# Mutating a minibinder against Streptomyces WhiB

The target is the transcriptional regulator WhiB from Streptomyces.

Target sequence: MEATFFPAFLNALAPGQRTPCYGQGDIYLAKDGTYGRARATRARKLCSECPIQQACTDWAVETGETDGIWGGLTPRERAAIRRRPVVAQPECGTETAWRAHLSRGESCHICHVEQEARIRDDRLARLDAEHRTGGSLAGYRLELLLGLSTCPACRAARNAYYRGRPRPAKWYRRGGARTAA

Starting binder: MKTYVVYLPDGKIVEIIIDGDRVAAELISPDDPDEAEPFEMSLSEAERFLEKAREEGLPVVEITDV

A model of the two together, with the target as the first chain:
């Protein structure tokens, strides 16, 4: 059933353009109200090719449409969406938006660029803290990751770590051969 | 950020630092660490290097920074 005599999401179609579901009512409106796996699979395949699939899905979820397959989702699937808490979509460029894109398998240039900048800023802040405490191995590693010149204090900490560290006994005694220790 | 230390048969060490998609690597002489040589390594190259080192039985020490 159309919820209005002209749902707004249909405005995205070009004149004369049809959705893949046109003429396929038997797939999308089950007489007995049941939506088995085969019917749902077929409907999803058709809707995946629809230029307005997301708008259709959003309309059916928002209006509370209780019958038929809309946007490739069964009434049960749409009801599950409505039971989840409504969470405002995070603004692109934030870390929350980046994580949301990642979880959905989406790419977003703005979020990617901003996430790289946040990671670099975090590394710089951590390095500054290491310098304030007189330099460290962690500071040295951060300098390498940032592509910066290594500072003498961080370099000294790295050198002290490796000079004092025993070599693994396994390597020098491996295989029973004296030369393979 | 994870750091891998690979002990080579000649007594040198390869240190590989992986943080996300960023890799930093050095060849270190423990007796003279000021002569350490940084070198370029992509993430896929680092993963292949670590896999090969383990297959050859070289000691590989993983250090996970907090």

All structures and binding changes here are computer predictions, not laboratory measurements.

## Tyr7→Leu

Can leucine replace a tyrosine in the binder's first strand?

Prediction: Tyr7→Leu ranks worse than the starting design. Tyr7 rests against target Pro168, whereas the mutant cannot be placed reliably. Aromatic rings stack well on proline, and leucine may be a poor substitute for that flat surface.

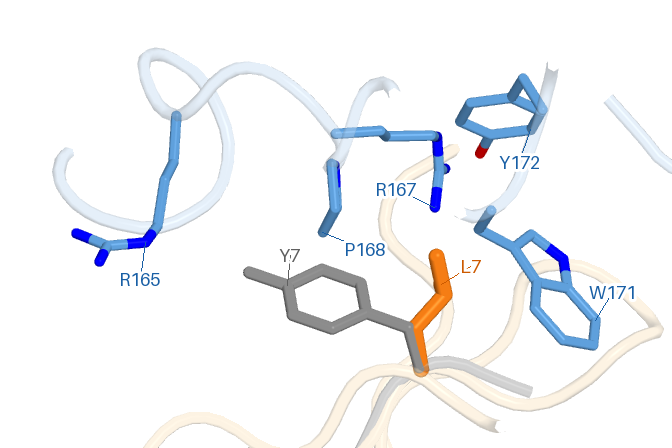
Tyr7→Leu on the earlier pose, with the old side chain gray, the new one orange, and target residues including Pro168 and Trp171 blue. These views use one predicted model apiece and draw its polar contacts as dashes; the text follows the consensus of the predictions, so the two can differ.

## Arg22→Trp and Asp34→Lys

What if the binder loses one charge and reverses another?

Prediction: Arg22→Trp with Asp34→Lys leaves the ranking about level and is not kept. Originally, binder Arg22 meets target Arg123 and hydrogen-bonds to the Leu145 backbone, while binder Asp34 bonds to target Asn159. The mutant docks differently, with Trp22 against target Arg167 and Lys34 making a backbone hydrogen bond with target Arg141.

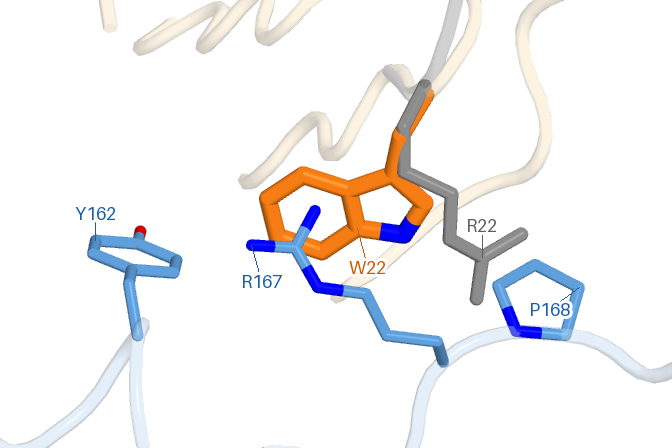
Arg22→Trp near target Tyr162, Arg167 and Pro168, with the old binder laid onto the new pose.

## Ile17→Leu and Gly57→Ile

How do a reshaped strand residue and a bulkier loop residue fare?

Prediction: Ile17→Leu with Gly57→Ile is predicted to be harmless, but is not adopted. Binder Leu17 retains isoleucine's contacts with target Arg141 and Leu145 and adds Leu144. Position 57 makes no lasting contact either way. The pose shifts, with gains and losses elsewhere that may cancel.

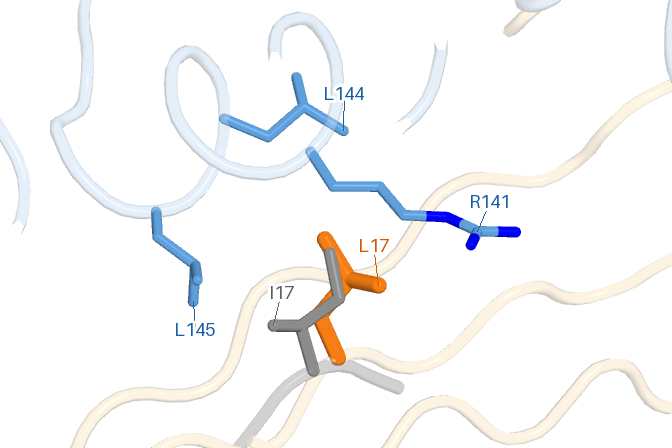
Ile17→Leu beside target Arg141, Leu144 and Leu145.

## Pro9→Asp

Does a negative charge suit this binder loop?

Prediction: Pro9→Asp ranks about the same, so proline stays. Pro9 only grazes target Trp171, and in a shifted pose Asp9 only grazes target Arg178, forming no salt bridge.

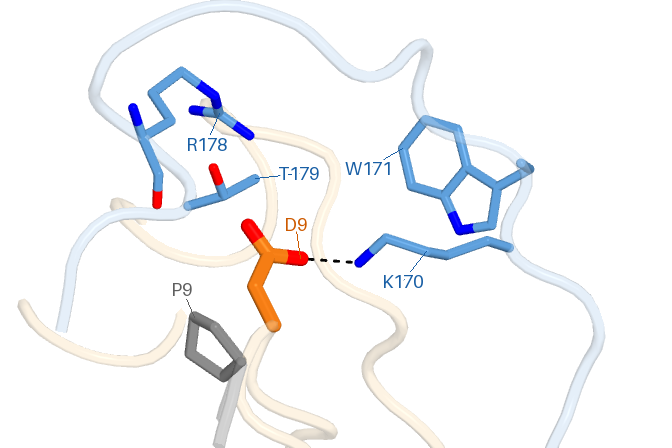
Pro9→Asp near target Trp171 and Arg178.

## Leu58→Phe

What does an aromatic ring do at binder position 58?

Prediction: Leu58→Phe is expected neither to help nor to hurt, and is left behind. Leucine has no stable target contact, and phenylalanine merely brushes target Trp171, probably too lightly to matter.

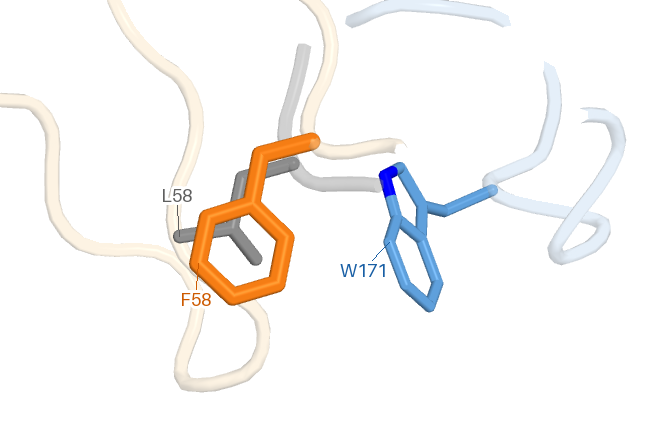
Leu58→Phe near target Trp171.

## Ile17→Met and Asp34→Tyr

What follows from a flexible strand side chain and an aromatic loop residue?

Prediction: Ile17→Met with Asp34→Tyr ranks far worse than the starting design. Binder Ile17 lay against target Arg141 and Leu145, and binder Asp34 bonded to target Asn159. No dependable pose emerges for the mutant, and either mutation could be responsible.

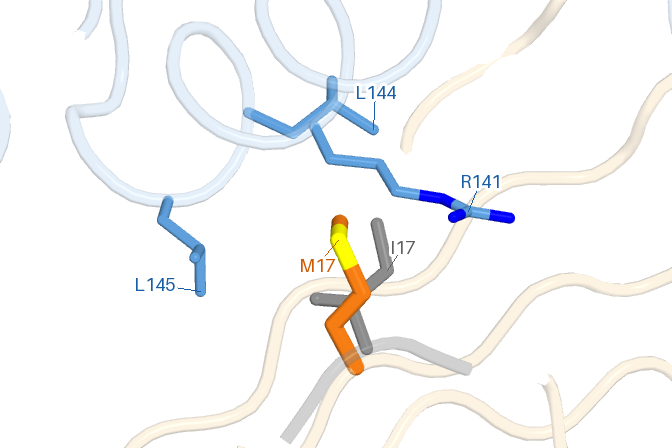
Ile17→Met with target Arg141, Leu144 and Leu145.

## Met1→Ile and Tyr7→Phe

What happens when the binder's first residue branches and Tyr7 loses its hydroxyl?

Prediction: Met1→Ile with Tyr7→Phe is disfavored by the calculation. Phe7 keeps the contact with target Pro168 and adds Trp171. However, Met1 nestled against target Arg141 and Leu145, while Ile1 only skims Arg126, Leu142 and Leu145. Looser packing there may be the cost, though the missing hydroxyl could also count.

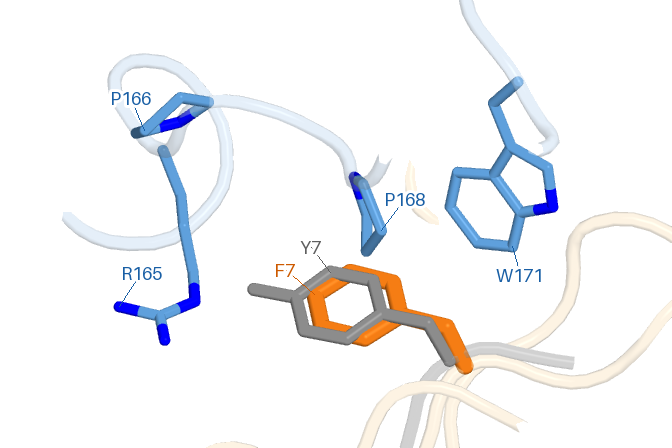
Tyr7→Phe near target Pro168 and Trp171.

## Ala24→Ser

Is a small polar residue suited to the binder's third strand?

Prediction: Ala24→Ser is expected to hurt. Alanine's methyl group sits against target Leu144 and Leu145, and with serine the binder's placement becomes uncertain. Burying a hydroxyl against two leucines plausibly costs hydrogen bonds to water without replacing them.

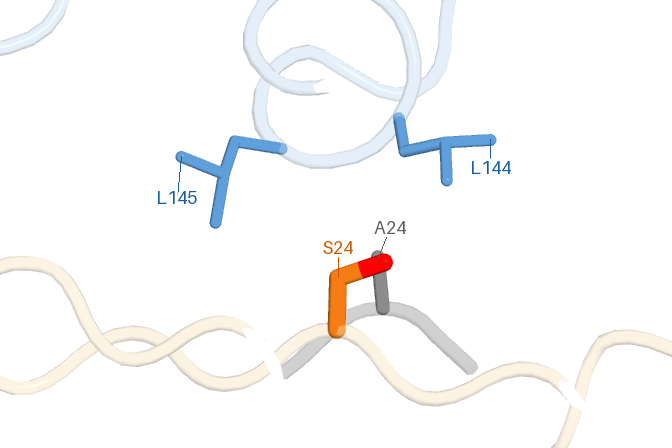
Ala24→Ser beside target Leu144 and Leu145.

## Pro33→Ile and Ile63→Met

How does the binder respond to nonpolar swaps in a loop and its fourth strand?

Prediction: Pro33→Ile with Ile63→Met ranks better and becomes the best design so far. Ile33 preserves proline's backbone hydrogen bond to target Arg158 and its contacts with Asn159 and Arg163, and also reaches Tyr162. Met63 settles against target Tyr161, which Ile63 scarcely reached, and binder Val5 now meets target Tyr162. Fuller coverage of these tyrosines may explain the pair's gain.

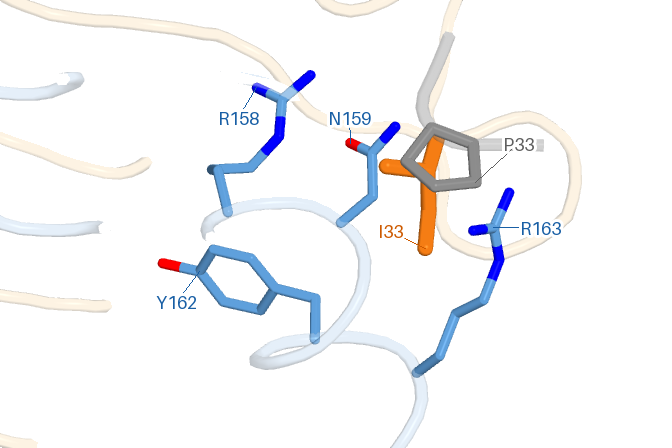
Pro33→Ile among target Arg158, Asn159, Tyr162 and Arg163.

## Glu35→Pro and Met63→Ile

What if binder position 63 reverts while a loop gains proline?

Prediction: Glu35→Pro with Met63→Ile ties roughly with the best design so far, which is retained. Neither residue at 35 steadily engages the target, and Ile63 again only brushes target Tyr161 and Arg141. Met63 therefore seems dispensable, although a new hydrogen bond from binder Tyr7 to target Arg165 could mask a loss.

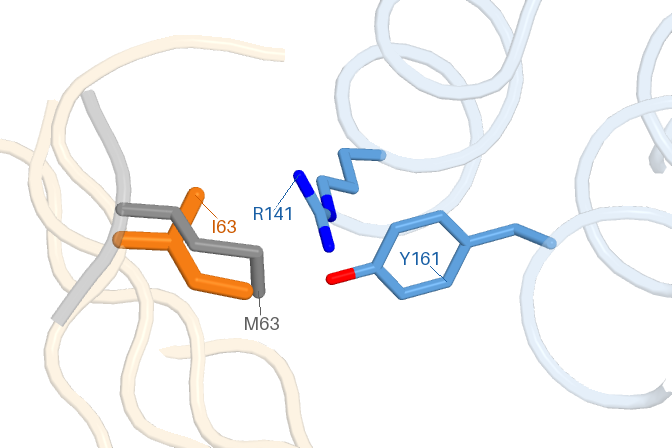
Met63→Ile near target Arg141 and Tyr161.

## Arg22→Tyr and Glu26→Trp

Can aromatics replace two charges on the binder's third strand?

Prediction: Arg22→Tyr with Glu26→Trp is predicted to be harmful. Glu26 had a salt bridge to target Arg158 and a hydrogen bond to Tyr140, while binder Arg22 bonded to the target's Leu145 backbone. The binder now adopts another pose, with Tyr22 on target Arg167 and Trp171, and its Trp26 on target Tyr162 and Arg165. These contacts apparently do not repay the lost polar ones.

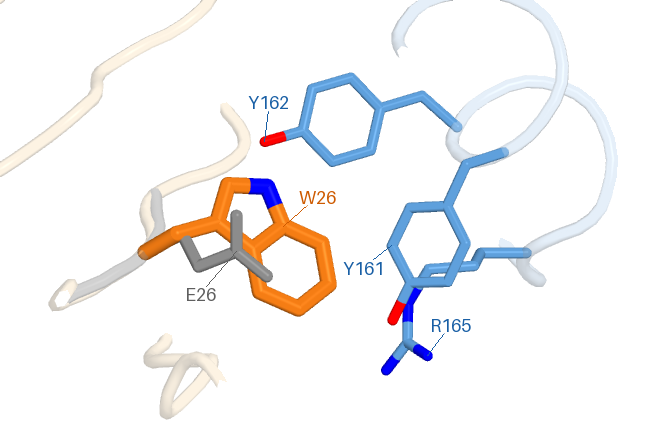
Glu26→Trp near target Tyr162 and Arg165, with the old binder laid onto the new pose.

## Lys12→Ile and Glu15→Gln

Does the binder's second strand need these two charges?

Prediction: Lys12→Ile with Glu15→Gln is predicted to be tolerated, with no gain to carry forward. Position 12 loses only a faint contact with target Trp171. Gln15 trades glutamate's salt bridge with target Arg141 for a hydrogen bond and still bonds to Tyr162, suggesting that hydrogen bonding can suffice here.

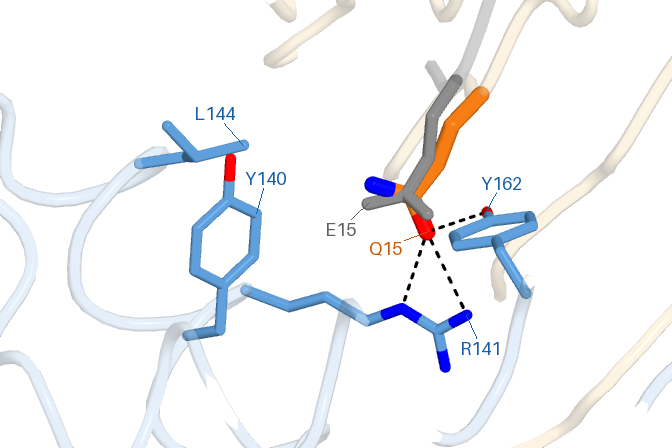
Glu15→Gln beside target Arg141 and Tyr162.

## Glu26→Trp and Ile33→Gln

How does tryptophan at binder position 26 fare alongside a polar loop residue?

Prediction: Glu26→Trp with Ile33→Gln is strongly disfavored by the calculation. Both original residues held target Arg158, Glu26 by a salt bridge and Ile33 through its backbone, and the mutant has no trustworthy pose. Both Trp26 mutants fall behind, which points to glutamate's value without isolating it.

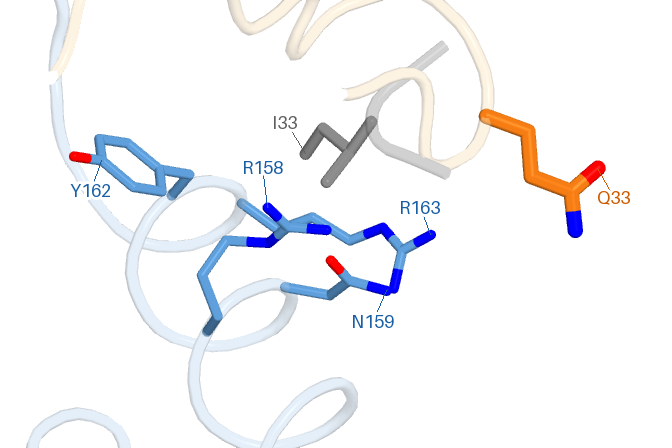
Ile33→Gln on the earlier pose, near target Arg158, Asn159, Tyr162 and Arg163.

## Met1→Leu and Pro9→Trp

What comes of leucine at the binder's tip and a large ring in its loop?

Prediction: Met1→Leu with Pro9→Trp ranks worse. Leu1 keeps methionine's contact with target Leu145 but loses Arg141. In the best design so far, Pro9 shares a backbone hydrogen bond with target Arg173; Trp9 instead leans on target Arg178. Either loss could contribute.

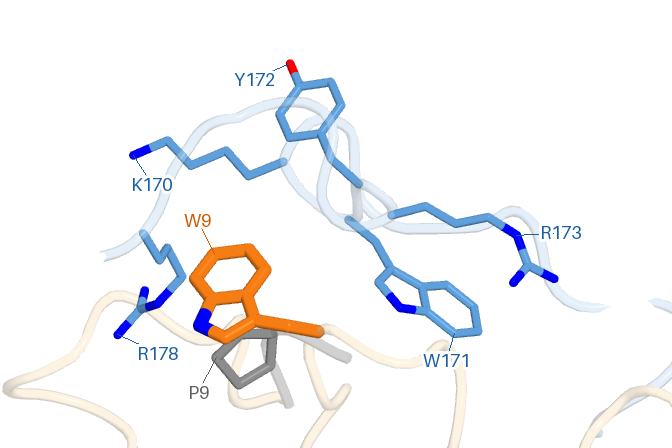
Pro9→Trp near target Trp171, Arg173 and Arg178.

## Asp19→Glu

Does lengthening an acidic binder side chain by one carbon matter?

Prediction: Asp19→Glu is favored by the calculation and joins Ile33 and Met63 in the best design so far. Glu19 keeps aspartate's backbone hydrogen bond and salt bridge with target Arg123, gives up contact with Leu145, and adds a salt bridge to Arg126. Its longer reach to a second arginine probably accounts for the gain.

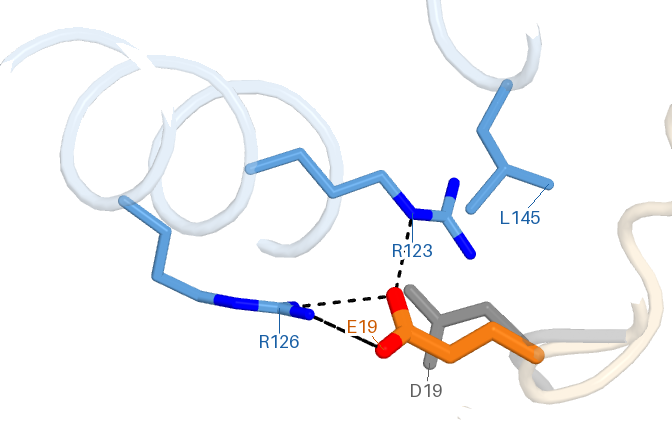
Asp19→Glu with target Arg123, Arg126 and Leu145.

## Asp10→Glu and Glu15→Phe

What if another binder acid lengthens while position 15 turns aromatic?

Prediction: Asp10→Glu with Glu15→Phe is predicted to be very damaging. Asp10 had no persistent target contact, whereas Glu15 bonded to target Arg141 and Tyr162. The mutant cannot be docked with confidence. Phenylalanine is the likelier cause because, unlike glutamine, its side chain cannot preserve those hydrogen bonds.

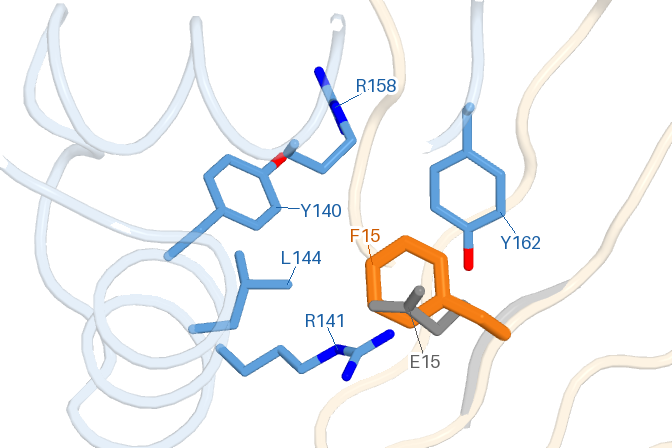
Glu15→Phe on the earlier pose, near target Arg141 and Tyr162.

## Thr3→Ala and Val5→Pro

How do alanine and proline fare in the binder's first strand?

Prediction: Thr3→Ala with Val5→Pro is expected to help, and both are kept. Ala3 contacts target Arg141 as threonine did, and Pro5 presses on target Tyr162, which Val5 by now touched only lightly. The pose shifts: binder Leu8 gains a backbone hydrogen bond to target Arg167, binder Leu50 and Arg54 reach target Trp171, and binder Ile33 leaves target Tyr162. Proline often disrupts strands, but here the pair may seat the binder more favorably.

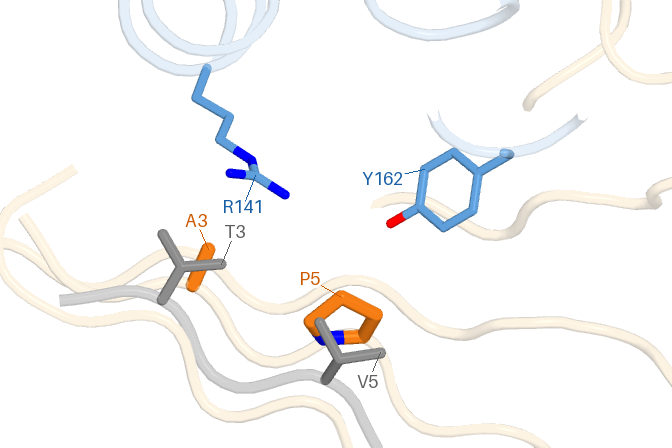
Thr3→Ala and Val5→Pro with target Arg141 and Tyr162.

## The resulting design

The overall best carries Thr3→Ala, Val5→Pro, Asp19→Glu, Pro33→Ile and Ile63→Met. It ranks far better than the start, with a confidently predicted interface.

Final binder: MKAYPVYLPDGKIVEIIIEGDRVAAELISPDDIDEAEPFEMSLSEAERFLEKAREEGLPVVEMTDV

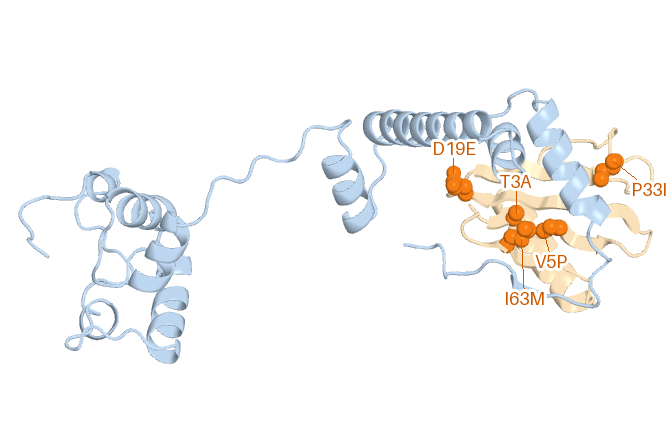
The final complex, with the target pale blue, the binder pale orange and side chains that differ from the start as orange spheres.

## What this target wants from a binder

The predictions favor polar partners for the target's arginines: binder Glu19 for target Arg123 and Arg126, binder Glu26 for target Arg158 and nearby Tyr140, and glutamate or glutamine at 15 for target Arg141 and Tyr162.

They also favor nonpolar cover around target Leu144 and Leu145, from binder Met1, Ala24 and isoleucine or leucine at 17. Binder Tyr7 suits target Pro168. Binder Pro5 on target Tyr162 and binder Ile33 by target Asn159 and Arg163 belong to favored pairs, though neither was tested alone.

The calculations argue against serine at 24 and leucine at 7. On the less direct evidence of double mutants, they also discourage aromatics at 15 or 26 and branched replacements for Met1.